# Reshaping a nanobody's interface with the ribonuclease VapC

The starting design is a nanobody that sits against the bacterial ribonuclease VapC mainly through its CDR2 and CDR3 loops. Every structure and outcome here is a computational prediction, and no binding has been measured.

Target: MLAIDTNLIVRYLTGDHPQQSQRARVLIDGQPVFVAKTVMLEVEWVLRSAYEHDPADVRRALRAFAGLPSVTIEDGSVVAAALDLAERGMDFADALHLCTSAHCEGFASFDRRFVTTAKAAGYQHVREA

Starting design: EVQLLESGGGEVQPGGSLRLSCAASGFAFSKYTMSWYRQAPGKQREWVSTIAGRINTNYAESVKGRFTISRDNAKNTLYLQMSSLRAEDTAVYYCAKQNGLLSLLLGGPELYWGQGTLVTVKP

Predicted structure:
């Protein structure tokens, strides 16, 4: 499998540089590729912040990308759970951090909004620091 | 319906400058990626520049450093500031609207085109 970076995926999803976007499509559709969790995290942030796409559209694009037959996501079930939490209103980065830490006794945060959202979603081991 | 109206084309001497405008209507302009394309006589239409969001820009290699894409979301207007113009920049310039994020099932973005504005750089 070939590991791919954030910009390859952004070019694939946005089509904003036709030459590089076409090259990204040929590469990603033409062979097995691997995507780290941290790359998925960065792609979400870039599409939402730099490209200013609505968060719901970004989540839909990430789900579609992760579902491609050529694409393998590191800990794909954890990323999927994080996308589900983000759909309920949690920031995706926070959701991914929380879902990645499911084996831990608890999760501490200074962010009161995050703690409230996580508890409402059933993650009772999250607490204000 | 989507409408794109380009303006600002004309004749210019080599090394000169022009500013193209594209008035957009019929869609929520600020939510869409916008591009400029051009077509020289007898050639295929080629990509020039893209702006996503307010400031995320990309350029074809042939125009980097000479052209600047920008947008004014309050006026629903896309701009192309062209400087250091060369004879090879002579073309009809088209404004294009890109539909949303790329659909993986559709194989690429769908583009909507304006009518074009002619730029002529004299020899």

Residues are numbered sequentially along each chain, not by an antibody scheme.

In CDR2, Thr50 and Asn58 hydrogen-bond to target Asp16, and Asn58 also to target Arg11. Binder Ala52 and Asn56 lie against target Tyr51, while binder Arg54 forms a salt bridge with target Glu52. CDR3 is greasier: its Leu101 rests on target Thr14, His53 and Ala61, and its Leu104 on target Tyr12, Leu13, Ala64 and Phe65. Elsewhere, Lys31 of CDR1 pairs with target Asp54, and framework Trp47 covers target His17 and Pro18.

Each variant is compared with the reference, the best design so far.

## 1. P109F

P109F leaves predicted binding about unchanged. This CDR3 proline has no lasting contact with the target, whereas phenylalanine reaches target Gly15. That brings no clear benefit, and the starting design remains the reference.

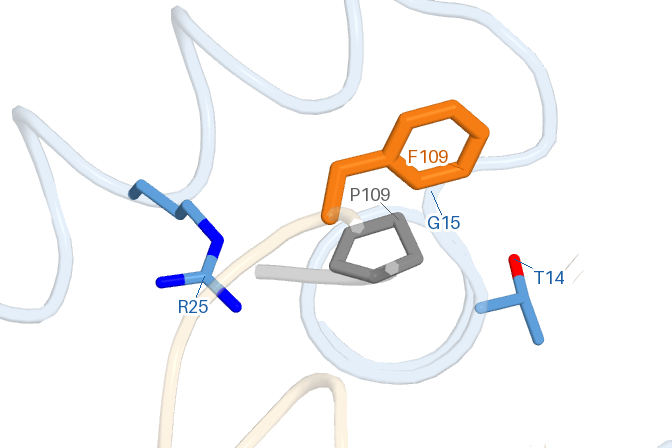
P109F beside target Thr14, Gly15 and Arg25, with the old side chain gray, the new one orange and target residues blue. These views use one predicted model apiece and draw its polar contacts as dashes; the text goes by what most predictions agree on, which may be fewer bonds.

## 2. N58H and P109F

Together, N58H and P109F are predicted to be harmless, but no better. Histidine keeps asparagine's hydrogen bond to target Asp16 and leans on Asp16 and His17, giving up the bond to Arg11. The phenylalanine meets target Thr14 and Gly15. Gains and losses may cancel, and the reference stands.

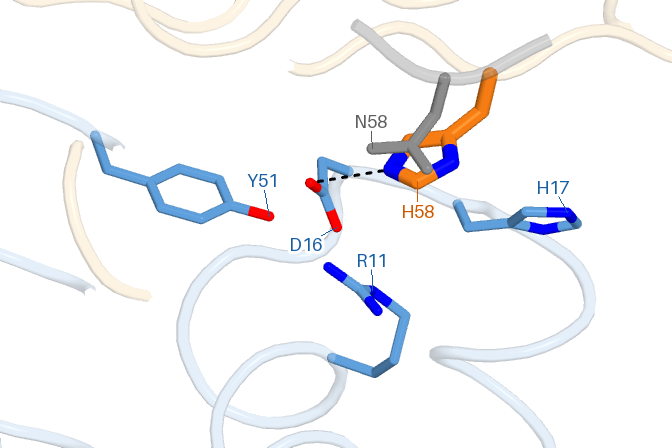
N58H among target Arg11, Asp16, His17 and Tyr51.

## 3. N58T and P109G

The variant with N58T and P109G scores below the reference. Threonine bonds to the backbone of target Asp16 but lacks asparagine's link to Arg11, and glycine, like proline, finds no stable partner. Histidine also gave up Arg11, so that loss is an incomplete explanation; a floppier CDR3 could contribute.

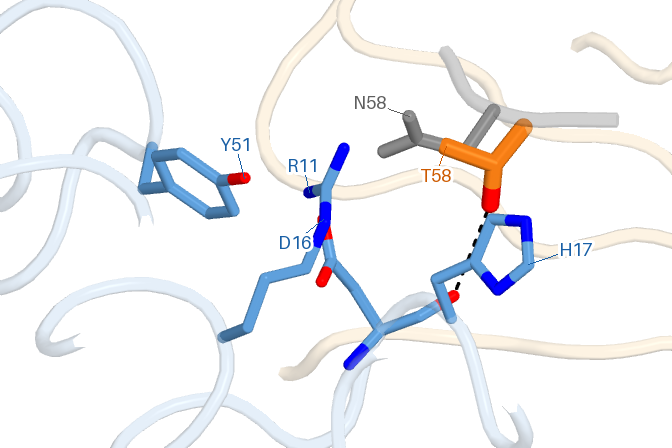
N58T with target Arg11, Asp16, His17 and Tyr51.

## 4. N56Y and L101P

With N56Y and L101P, the nanobody is far less likely to bind, by the model. It cannot be placed reliably, so there are no new contacts to read. Tyrosine might crowd target Tyr51, where asparagine made a hydrogen bond, or proline might distort CDR3 where leucine lay against the target.

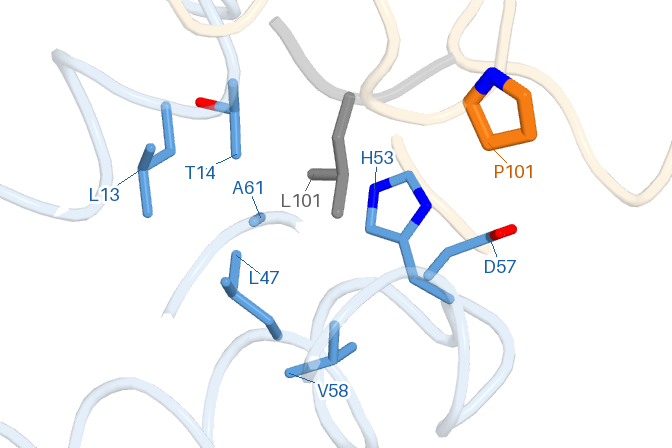
L101P laid onto the reference pose, near target Thr14, Leu47, His53 and Ala61.

## 5. A52R and G53I

A52R with G53I comes out far behind in the prediction. The alanine sat against target Tyr51, and the glycine just grazed target Ala50, Tyr51 and Glu52. No dependable pose emerges with the larger residues, plausibly because CDR2 runs too close to the target to accommodate them.

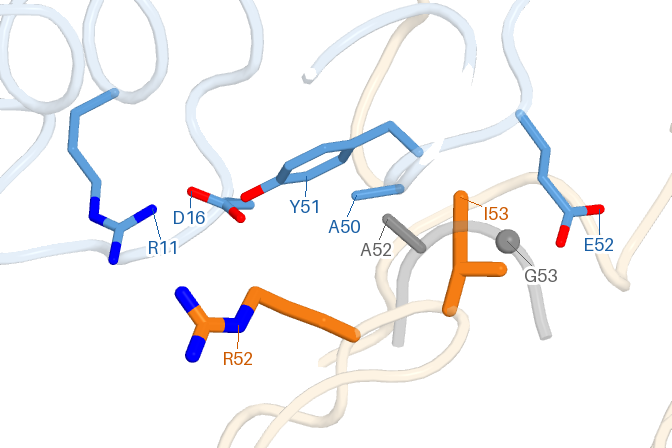
A52R and G53I near target Asp16, Ala50, Tyr51 and Glu52.

## 6. A52V and N56T

Predicted binding is reduced by A52V plus N56T. Valine touches target Asp16 as well as Tyr51, and threonine trades asparagine's hydrogen bond to Tyr51 for one to the backbone of target Ala50. Nearby, binder Asn58 loses its bond to target Arg11. CDR2 may be nudged out of position, by either edit or both.

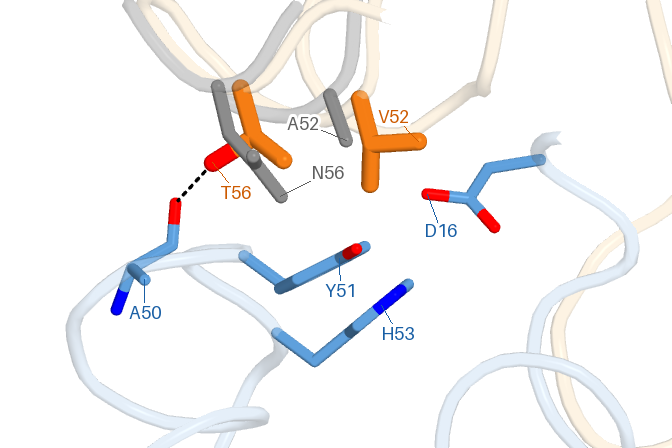
A52V and N56T beside target Asp16, Ala50, Tyr51 and His53.

## 7. R54N

R54N is predicted to be harmful. The binder's backbone still hydrogen-bonds to target Glu52, but the short, neutral asparagine loses arginine's salt bridge and packing against that glutamate. This probably outweighs a new contact between binder Leu102 and target Ala61.

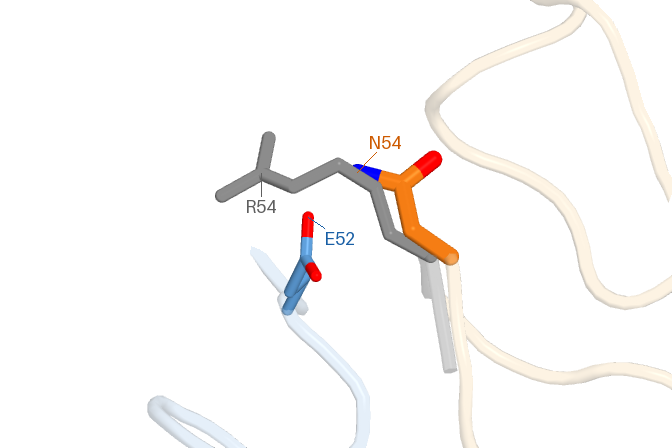
R54N opposite target Glu52.

## 8. G53R and L104A

Combining G53R and L104A sharply reduces predicted binding, and the pose becomes uncertain. Arginine adds bulk where glycine skimmed the target, while alanine removes most of the side chain that covered target Tyr12, Leu13, Ala64 and Phe65. This variant cannot separate the two effects.

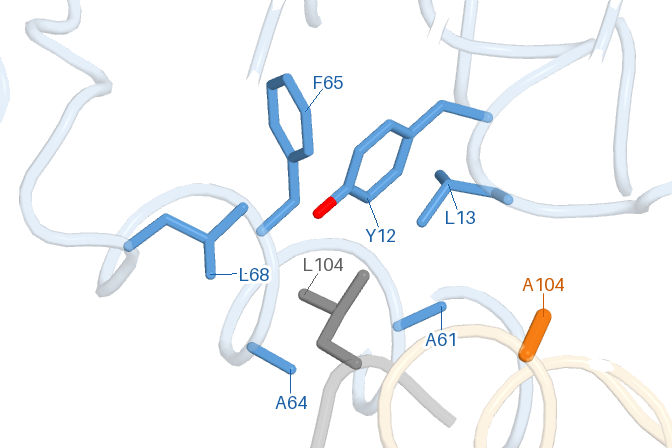
L104A laid onto the reference pose, near target Tyr12, Leu13, Ala64 and Phe65.

## 9. N56V

N56V comes out ahead in the prediction. Valine gives up the hydrogen bond to target Tyr51 but nestles against both Ala50 and Tyr51, whose methyl group and aromatic ring seem to suit a compact, nonpolar neighbor. In CDR3, Leu101 gains target Leu47 and Leu102 gains target Ala61, although Gln98 loses its bond to the backbone of target Thr14. N56V is carried forward in the new reference.

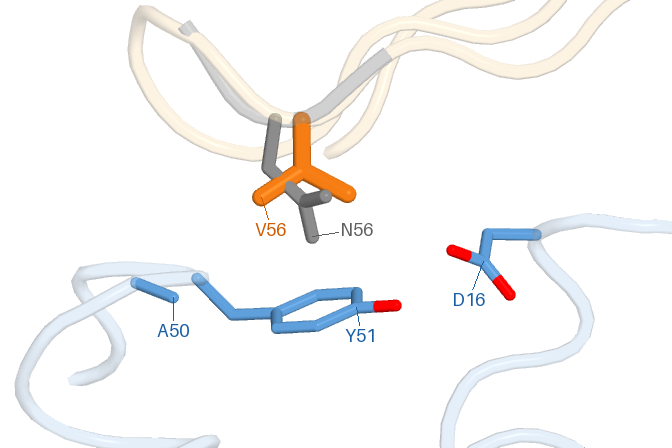
N56V next to target Asp16, Ala50 and Tyr51.

## 10. G53R

G53R scores far below the new reference. Unlike glycine, arginine makes a salt bridge with target Asp54 and a hydrogen bond to the backbone of target Glu52. However, binder Arg54 loses its own backbone bond to Glu52. Fitting in the long side chain probably disturbs the loop, at a cost the new contacts cannot repay.

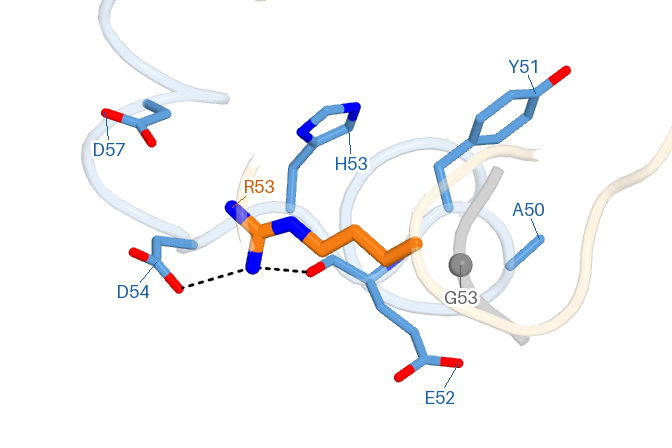
G53R with target Tyr51, Glu52, His53 and Asp54.

## 11. R54L

By the model, R54L makes the nanobody less likely to bind. Leucine, like asparagine, retains only the backbone hydrogen bond to target Glu52. Since polar and greasy replacements both fall short, arginine's charge and reach appear to be what matter.

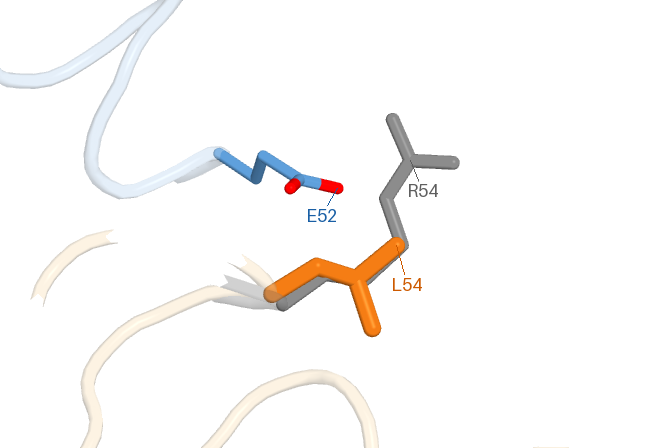
R54L opposite target Glu52.

## 12. G53Q

G53Q is predicted to be very harmful. Glutamine finds a hydrogen bond to target His53 that glycine lacked, but the backbone bond from binder Arg54 to target Glu52 disappears again. A neutral residue thus behaves like arginine, which points to size more than charge.

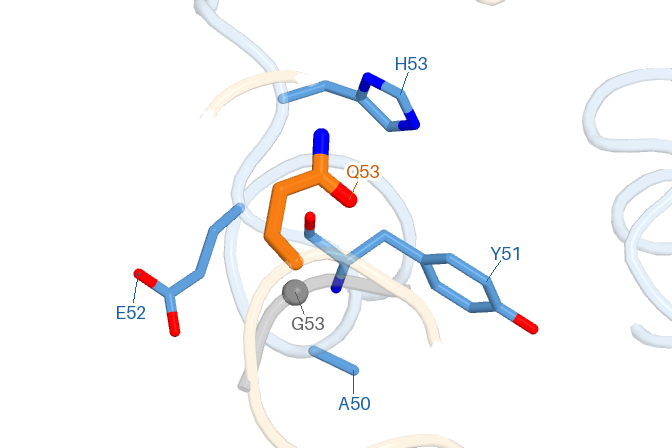
G53Q beside target Ala50, Tyr51, Glu52 and His53.

## 13. L101T and L105N

L101T with L105N finishes about level with the reference in the prediction. Binder Leu101 covered a patch including target Thr14, Leu47 and Ala61, and Leu105 touched target Tyr12; their polar replacements only brush the surface. Binder Leu102 picks up Thr14 and Leu47, and binder Gln98 regains its bond to Thr14, which may compensate. Neither edit is kept.

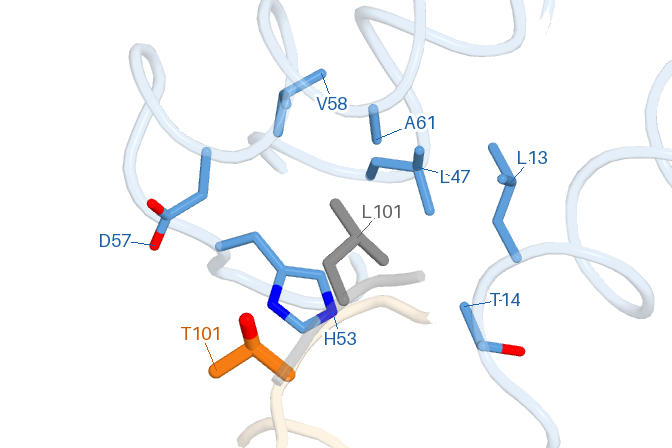
L101T among target Thr14, Leu47, His53, Asp57 and Ala61.

## 14. A52W and L101H

A52W and L101H together fall far behind in the prediction, leaving no trustworthy pose. Histidine puts a polar ring on leucine's largely nonpolar patch, and tryptophan needs much more room than alanine beside target Tyr51. Crowding is plausible, given that position 101 tolerated threonine, but neither edit is tested alone.

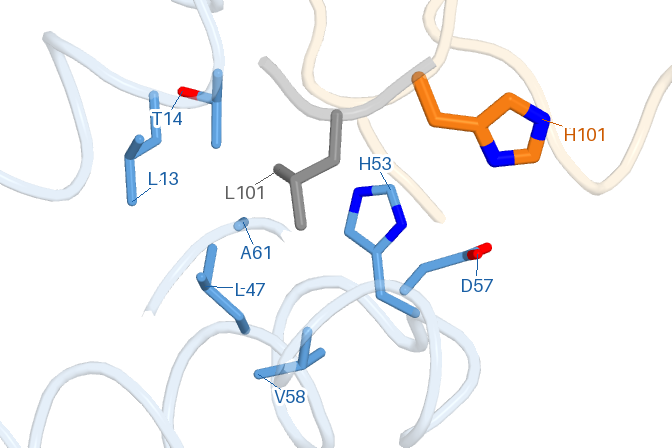
L101H near target Leu13, Thr14, Leu47, His53 and Ala61.

## 15. L104P and P109F

Predicted binding is improved by L104P with P109F. In the reference, binder Leu104 touches target Tyr12 and Gly15; proline instead meets Tyr12 and Leu68. The phenylalanine spreads over target Leu13, Thr14 and Gly15, and binder Gln98 recovers its bond to Thr14, while Leu101 and Leu102 of the binder shed some contact. P109F made little difference earlier, so the new proline may shape the loop to suit it, but the gain belongs to the pair. Both join N56V in the reference.

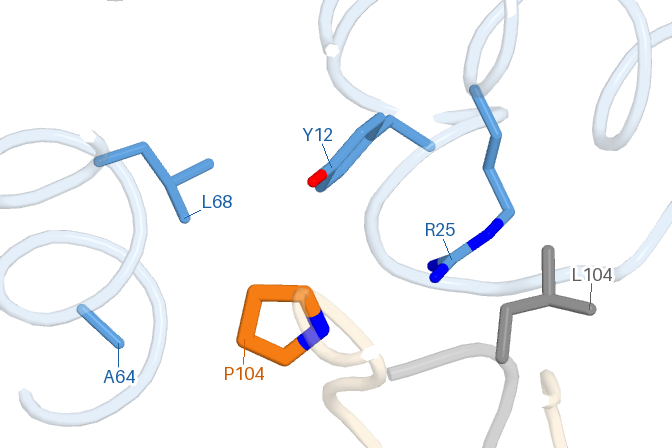
L104P with target Tyr12, Arg25, Ala64 and Leu68, the earlier binder laid onto the new pose.

## 16. G53S and N58H

G53S and N58H are jointly predicted to be helpful. Where glycine hardly made contact, serine hydrogen-bonds to the backbone of target Ala50 and fits against Tyr51 and Glu52, apparently small enough to spare binder Arg54's backbone bond. Histidine again exchanges the bond to target Arg11 for packing against Asp16, and binder Ile55 now reaches target Ala50. The two edits' contributions are not isolated, and both are kept.

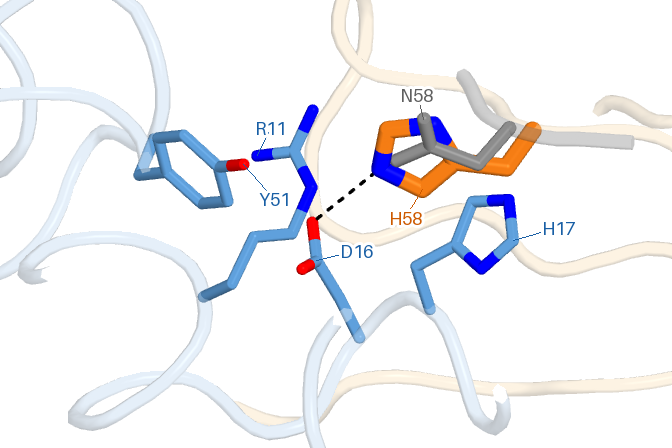
N58H beside target Arg11, Asp16, His17 and Tyr51.

## The final design and what VapC wants

The best design carries G53S, N56V, N58H, L104P and P109F. It scores far above the start, with a confidently predicted interface.

Final design: EVQLLESGGGEVQPGGSLRLSCAASGFAFSKYTMSWYRQAPGKQREWVSTIASRIVTHYAESVKGRFTISRDNAKNTLYLQMSSLRAEDTAVYYCAKQNGLLSPLLGGFELYWGQGTLVTVKP

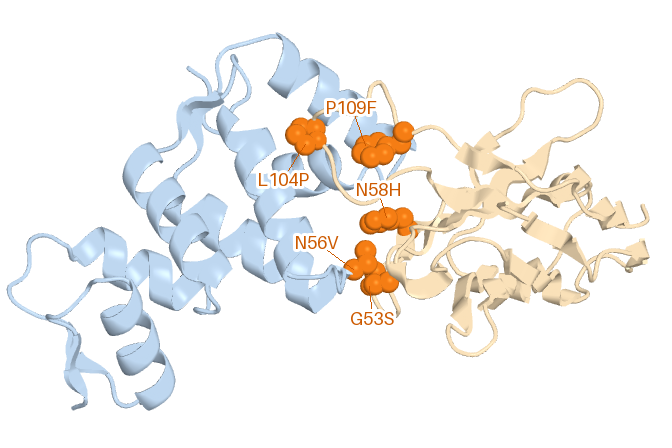
The whole final complex, with the target pale blue, the binder pale orange and side chains that differ from the start as orange spheres.

The predictions favor a compact CDR2 against target Ala50, Tyr51 and Glu52. On the binder, that means alanine at 52, a small residue such as serine at 53, arginine at 54 for the salt bridge, and nonpolar valine at 56. Position 58 suits histidine or asparagine, bonded to target Asp16. Binder Lys31, Trp47, Thr50 and Gln98 make the same contacts as at the start, though no edit tests them.

In CDR3, the predictions favor nonpolar cover but allow some freedom in which residue supplies it. Binder Leu102 ends up on the patch around target Leu47 and Ala61, and the paired Pro104 and Phe109 span target Tyr12 to Gly15, with the proline also against Ala64, Phe65 and Leu68.

They argue against long side chains at binder position 53 and against losing the charge at 54. Enlarging position 52 also looks risky, although it is only tried alongside other edits. Extra contacts appear to be a poor bargain when they cost CDR2 its backbone bond to target Glu52.